# Recognition of a strand edge and helix on an OsmC-like protein

The surface covered by this 89-residue minibinder consists mainly of a β-strand and a neighbouring helix on the OsmC-like protein of Batrachochytrium dendrobatidis. All structures and outcomes described here are computed by a structure prediction model, and none is measured in a laboratory.

Target sequence: MATILRSSVLISILGCCSLKRLLKGGAKSNPEQLFAAGYSACFLGALHLVAGKAKITLPASTTVNGHVHIGRHDGSLLLEVELKVYAPDVDKTKLMELVESAHKVCPYSLATRGNVKVHLQSYSHKM

Starting binder: GPNFPKDYEGPRSLSVELRMADGRVTAKVAGDNLSPKLKQALKNYAEYAGMFHYIAFNPEKYKDPDRKLAFYQRKAEEAEERVLELMQQ

Backbone model:
Amino acid sequence: MATILRSSVLISILGCCSLKRLLKGGAKSNPEQLFAAGYSACFLGALHLVAGKAKITLPASTTVNGHVHIGRHDGSLLLEVELKVYAPDVDKTKLMELVESAHKVCPYSLATRGNVKVHLQSYSHKM
Amino acid sequence: GPNFPKDYEGPRSLSVELRMADGRVTAKVAGDNLSPKLKQALKNYAEYAGMFHYIAFNPEKYKDPDRKLAFYQRKAEEAEERVLELMQQ
């Protein structure tokens, strides 16, 4: 991959001094909003890449739903991420393999690994 | 799910749902304490960033991927600036 989207919010979340500025505004200054959008965007692209390499056709109705929560864990204020992938008519086992492969290549996943808890889910029918 | 501090008044969760269909990324944004303007700015960001990342990961699907990457990077940066402005209000 030759180009990575630059984002000031990702830098802020991962220890940049800008996080202090965003938090001082209270409920209206929250970098989680951009982080959720960026992670979901990255993961969608990564999912299509790995599906293409595996020669699996993703239906047009395929969605990535990124859900970011902020909460307290062991006395620290931390992020948790849920990534839910819906792809009808794709074998459930193969879909989860694609999701796990996308998680290995997405830059947000690489940046969060070992630090931010990321829950991966996939399903082939609406719940 | 995560435990929220009692005195934390910011958004407790944000959901961004993205779809790629017919060559376009569309997004739905939901969350606590999102003004309509902020929700729309986040939707715009997610859609432009989605297009950028999709092209970056799948450049062989495009005739001139570098030109499209530059376009969507600029649009995503503009949308990001709008989101950050709205967060300061």

The binder's first strand pairs with the target strand around Val64 to Val68, while its helices rest against the target helix running from about Gln33 to Leu49. Each variant is compared with the parent, the best design up to that point.

## 1. L14K and G50N

This pair is expected to reduce affinity. In the parent, binder Leu14 lies against target Gln33 and Ala36 and pairs its backbone with Val68, while binder Gly50 grazes target Ala41. The variant has no reliable docked arrangement. Burying a lysine charge or crowding in an asparagine could each be responsible.

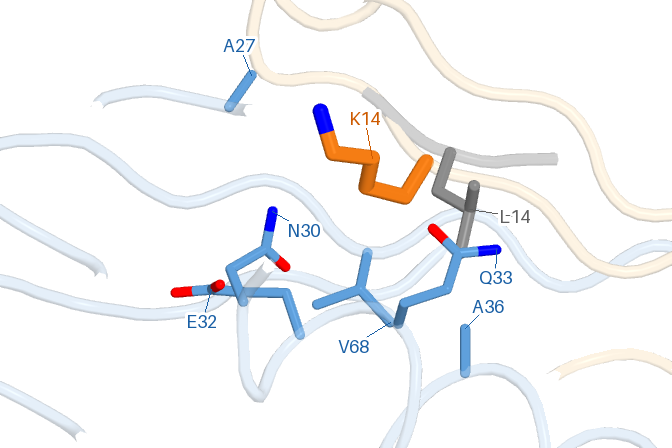
L14K near target Gln33, Ala36 and Val68, with the old side chain gray, the new one orange and target residues blue. Only one of the repeated predictions is pictured each time, with dashes for its possible hydrogen bonds; some don't hold up in repeat predictions, and the text doesn't count them.

## 2. S13T and E17R

Predicted affinity is essentially unchanged. Binder Ser13 lies against target His69, whereas threonine hydrogen-bonds to the Val68 backbone and touches Ile70 in a shifted pose. Binder Arg17 meets target Thr63 and Asn65 just as glutamate does, suggesting that charge matters little there. The parent is retained.

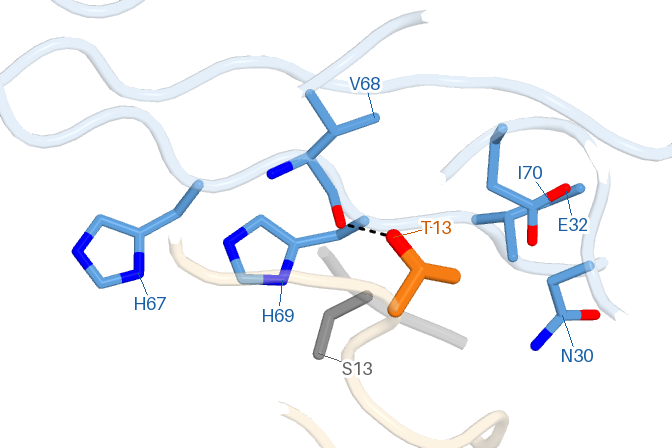
S13T with target His67, Val68, His69 and Ile70.

## 3. L18K and F52G

By the model, this variant is less likely to bind. Binder Leu18 normally covers target Ser40 and Ala41 and pairs with the Val64 backbone; binder Phe52 has no consistent partner on the target. The altered binder cannot be placed with confidence. Lysine probably suits this sheltered site poorly, but glycine may also weaken the binder's helix.

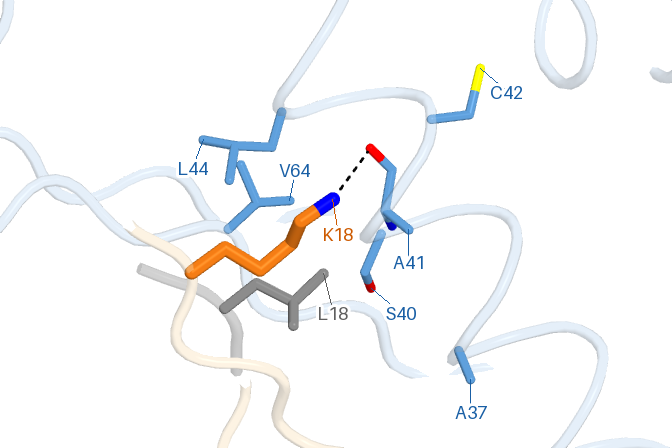
L18K with target Ser40, Ala41, Leu44 and Val64.

## 4. S13P and N58K

These substitutions leave the likelihood of binding about the same, by the model. Binder Pro13 keeps the contact with target His69 and adds His67. Binder Lys58 settles against target Leu49, which asparagine only brushes. Even proline, which lacks a backbone NH, appears tolerable near the start of this strand, but neither change is kept.

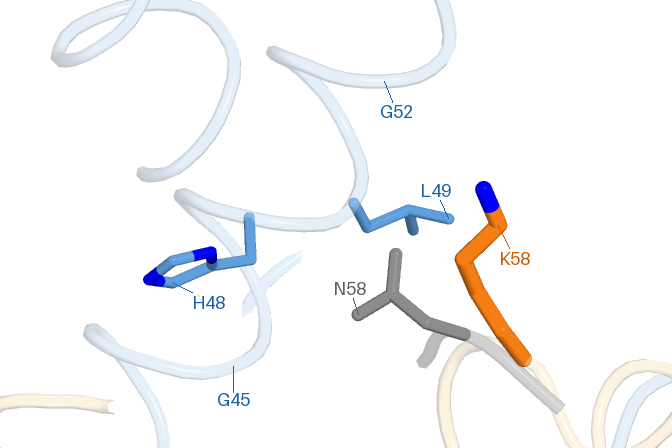
N58K with target Gly45, His48 and Leu49.

## 5. P2D and L84F

No appreciable change in affinity is expected. Aspartate gives up the contact of binder Pro2 with target His69. Binder Phe84 preserves leucine's contact with target Leu34 and also reaches Arg21 and Ser29. The gain and loss may cancel, or both may be unimportant. The starting design remains the parent.

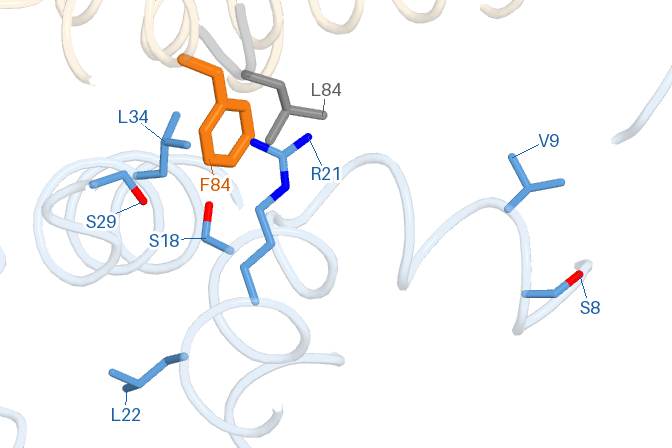
L84F with target Arg21, Ser29 and Leu34.

## 6. L14V and M87A

Together these are expected to enhance affinity. Binder Val14 retains target Gln33 and the backbone pairing with Val68, though it loses Ala36. Binder Ala87 keeps target Asn30 but, unlike methionine, does not reach Gln33. A new backbone hydrogen bond joins binder Arg12 to target Ile70.

Valine favors strands, and the smaller side chains may let the paired strands close further, although the credit cannot be divided. This variant becomes the parent.

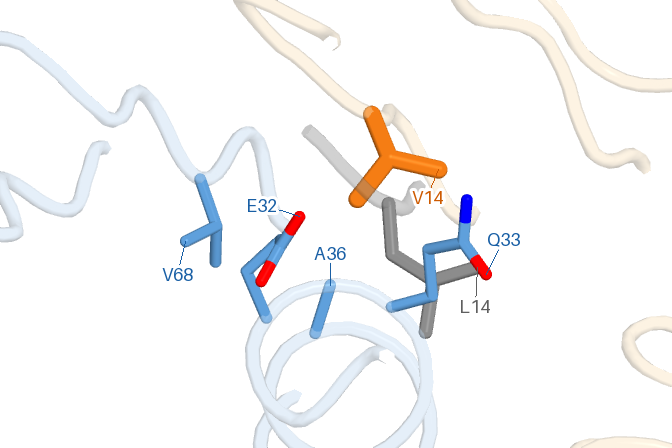
L14V with target Glu32, Gln33, Ala36 and Val68.

## 7. D7E and A87V

The model makes this variant less likely to bind. Binder residue 7 only skims target Arg72, whether aspartate or glutamate. Binder Ala87 sits against target Asn30, but valine makes only glancing contact with Ser29 and Asn30. New contacts from binder Tyr45 and Phe52 to the target's N-terminal region do not compensate. Valine's lower helix propensity may contribute, though its effect is not isolated.

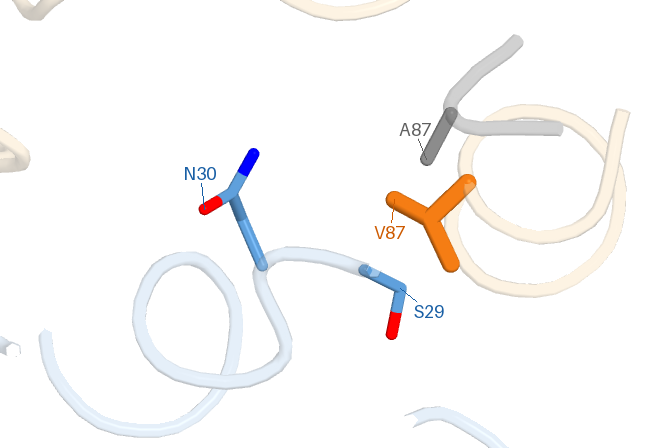
A87V with target Ser29 and Asn30.

## 8. G50A

This substitution is predicted to be neutral for affinity. The added methyl group on the binder's first helix turns a marginal approach to target Ala41 into a proper contact, and binder Arg19 gains a hydrogen bond to the target Ala60 backbone. There seems to be room for alanine, which leaves open whether asparagine fits in variant 1. The parent keeps glycine.

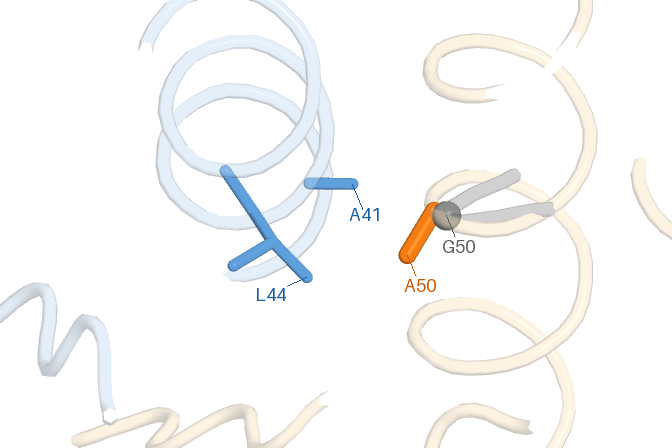
G50A with target Ala41 and Leu44.

## 9. S13D and S15T

Affinity is expected to fall. Binder Asp13 forms a hydrogen bond to target His69, which serine simply rests against. However, binder Ser15 hydrogen-bonds to target Asn65 and His67, and threonine scarcely reaches either. Since position 13 accepts threonine and proline in earlier variants, losing the Ser15 bonds is the likelier cause, though aspartate's charge cannot be excluded.

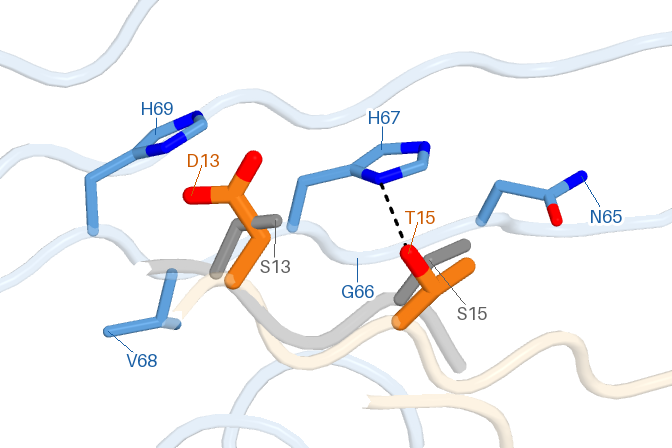
S15T and S13D with target Asn65, His67 and His69.

## 10. F4M

By the model, the variant is about as likely to bind as its parent. Binder Phe4 lies across target His69, Ile70, Gly71 and Glu80, whereas methionine meets Leu23 instead. Binder Phe57 also loses target Cys42. That this rearrangement costs so little suggests an adaptable N-terminal loop on the binder. Phenylalanine stays.

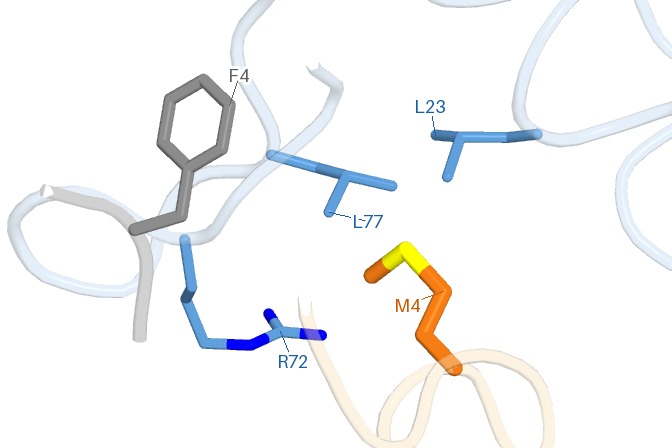
F4M, with the old binder laid onto the new pose, beside target Leu23, Arg72 and Leu77.

## 11. Y8W

Tryptophan here is expected to enhance affinity. Binder Tyr8 rests on target Ile70 alone, while the larger indole spreads over Ile70, Gly71, His73, Leu78 and Leu79. Binder Arg19 also gains contact with target Ser61. Covering more of this largely nonpolar patch probably anchors the binder's loop. As a single substitution, Y8W earns the credit and is carried forward.

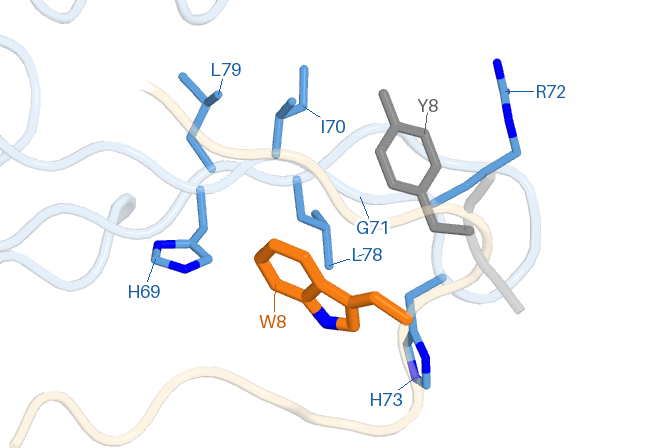
Y8W, with the old binder laid onto the new pose, beside target Ile70, Gly71, His73, Leu78 and Leu79.

## 12. P2E and F52H

This combination lowers the modelled likelihood of binding. Neither proline nor glutamate at binder position 2 holds a contact. Binder Phe52 touches target Leu5 in this parent; histidine instead hydrogen-bonds to Ser12 and meets Cys16. Binder Tyr45, Phe57 and Glu80 also gain partners, so the contacts do not readily explain the decline. The more polar ring may be a poorer fit.

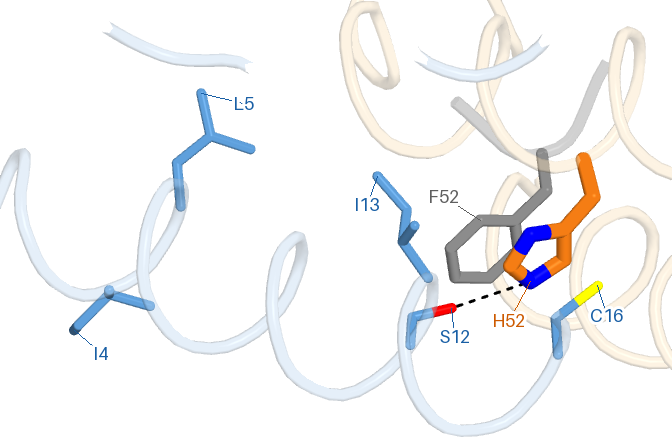
F52H with target Leu5, Ser12 and Cys16.

## 13. D7H

A large reduction in affinity is expected. Binder Asp7 only grazes target His73, and histidine finds no stable partner. The losses lie elsewhere: binder Val14 leaves target Glu32, binder Leu18 leaves target Leu44, and binder Leu34 leaves target Gln33. Aspartate may help shape the loop preceding Trp8, which would also fit the decline of the variant carrying glutamate here.

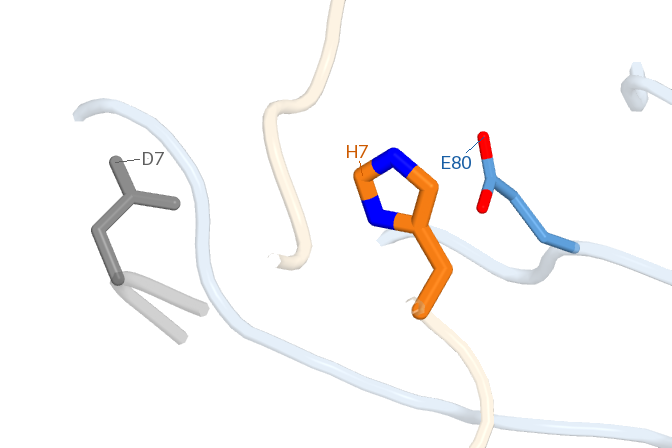
D7H, with the old binder laid onto the new pose, and target Glu80.

## 14. Q88L

The binder becomes less likely to bind, by the model. Gln88, at the end of its second helix, has no lasting target contact, and leucine merely brushes target Gly25 and Ser29. The contacts offer little explanation, although a nonpolar side chain left mostly exposed would bring little benefit.

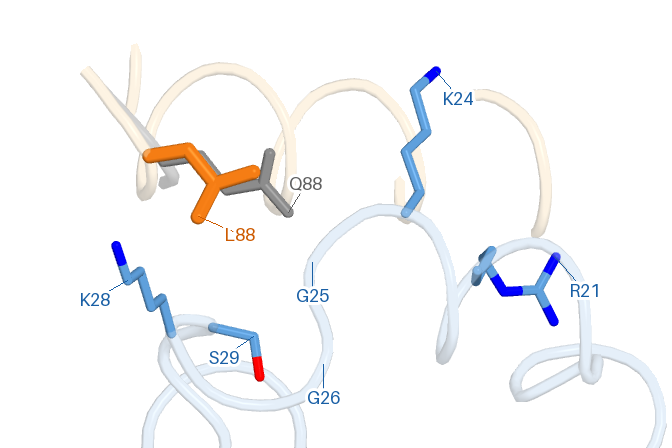
Q88L with target Gly25, Lys28 and Ser29.

## 15. R19I and M20H

These substitutions are expected to reduce affinity sharply. In the parent, binder Arg19 lies along target Ser61 and Thr63, and binder Met20 meets target His48. The variant yields no dependable pose. Isoleucine offers no side-chain hydrogen bonds to this polar patch, and histidine lacks methionine's pliable nonpolar chain; either might unsettle the end of the strand.

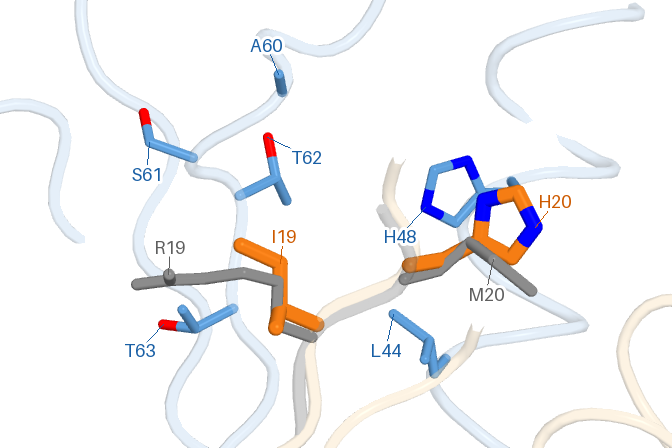
R19I and M20H with target His48, Ser61 and Thr63.

## 16. W8F and R12D

By the model, binding is much less likely. Binder Phe8 keeps target Ile70, Gly71 and Leu78 and adds His69, but loses tryptophan's reach to His73 and Leu79. Binder Asp12 loses the backbone bond that arginine makes with target Ile70.

Binder Asp7 now touches target His73 but approaches the like-charged Asp74, and binder Val14 and Leu18 lose target Glu32 and Leu44, respectively. A smaller ring and a frayed strand pairing could both contribute.

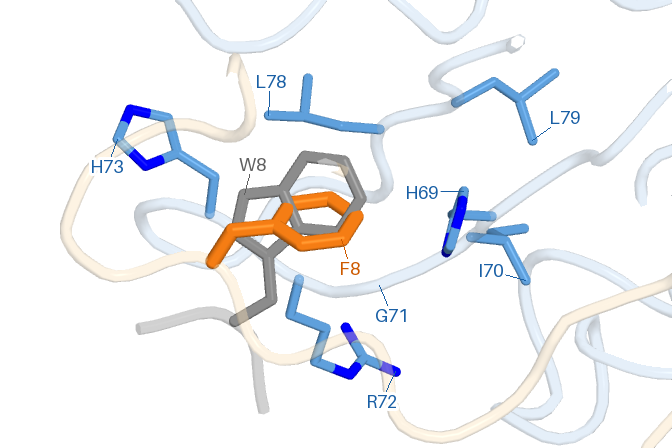
W8F with target Ile70, Gly71, His73, Leu78 and Leu79.

## 17. A46M

This single substitution is expected to reduce affinity greatly. Binder Ala46, in the first helix, sits at the edge of contact with target Ala37 and Ala41. With methionine, no convincing complex is predicted. The longer side chain probably has no room, either between the helices or within the binder's own core.

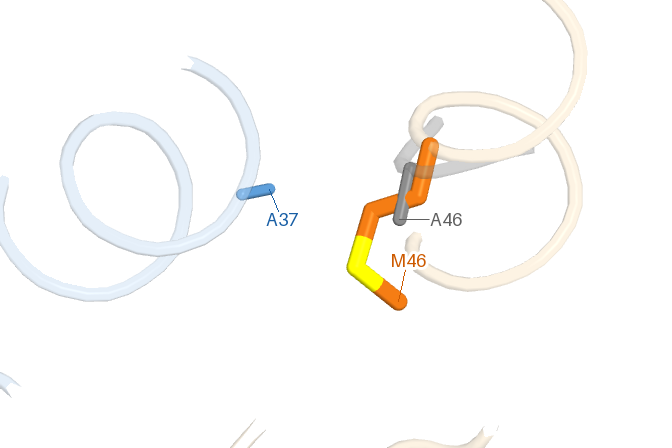
A46M with target Ala37.

## 18. G10N and R19Q

This variant is much more likely to bind, by the model. Binder Asn10, like glycine, only skirts target Ile70, and now Gly71 as well. Binder Gln19 preserves arginine's contacts with target Ser61 and Thr63 and adds a hydrogen bond to the Ala60 backbone.

Further hydrogen bonds join binder Arg12 to target Asn30, binder Ser13 to target His67, and the backbone of binder Asn33 to target Gln33. Binder Leu34 and Ala87 lose target Gln33 and Asn30, respectively. A neutral amide may suit the polar patch, and asparagine may steady the binder's loop, but their effects are not separated. Both are kept.

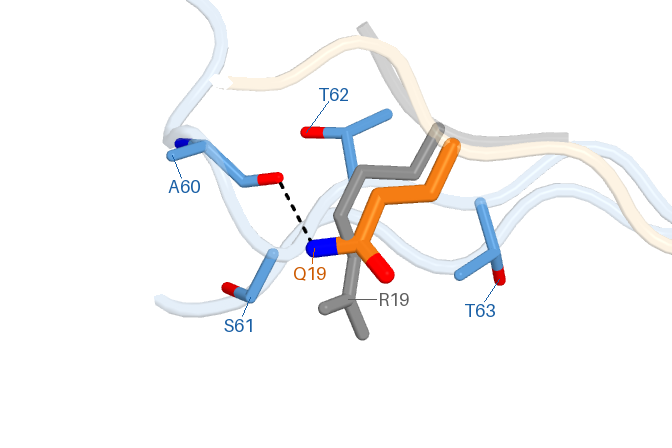
R19Q with target Ala60, Ser61, Thr62 and Thr63.

## What the predictions favor

The best design is variant 18, which carries Y8W, G10N, L14V, R19Q and M87A. Its interface is confidently modelled, and it is expected to bind much better than the starting design.

Final binder: GPNFPKDWENPRSVSVELQMADGRVTAKVAGDNLSPKLKQALKNYAEYAGMFHYIAFNPEKYKDPDRKLAFYQRKAEEAEERVLELAQQ

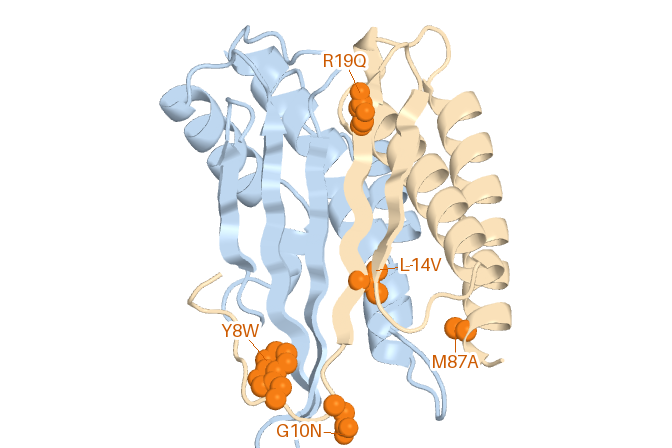
The final complex, with the target pale blue, the binder pale orange and side chains that differ from the start as orange spheres.

The predictions favor an extended backbone pairing, from binder residues 12, 14, 16 and 18 to target Ile70, Val68, Gly66 and Val64. Binder Val14, Val16 and Leu18 present nonpolar side chains to the target helix. The strand's other face suits polar groups, notably Ser15 by target Asn65 and Gln19 by Ala60, while positions 13 and 17 appear more permissive.

At one end of the strand, binder Trp8 covers the patch around target Ile70 and Leu78, and binder Arg12 forms a salt bridge with target Glu32. Along the target helix, binder Tyr45, His53, Tyr54 and Phe57 supply aromatic rings, and binder Val83 and Leu84 cover target Leu34. These helical contacts are largely untested by substitution.

The clearest changes to avoid, each tested alone, are methionine at binder position 46, histidine at 7 and, less severely, leucine at 88. Paired substitutions also caution against lysine at 14 or 18, threonine at 15, aspartate at 12, valine at 87, and replacing Met20 or Phe52. Extra contacts alone do not ensure higher predicted affinity; the favored designs keep the strand pairing intact and the side chains at 46 and 50 small.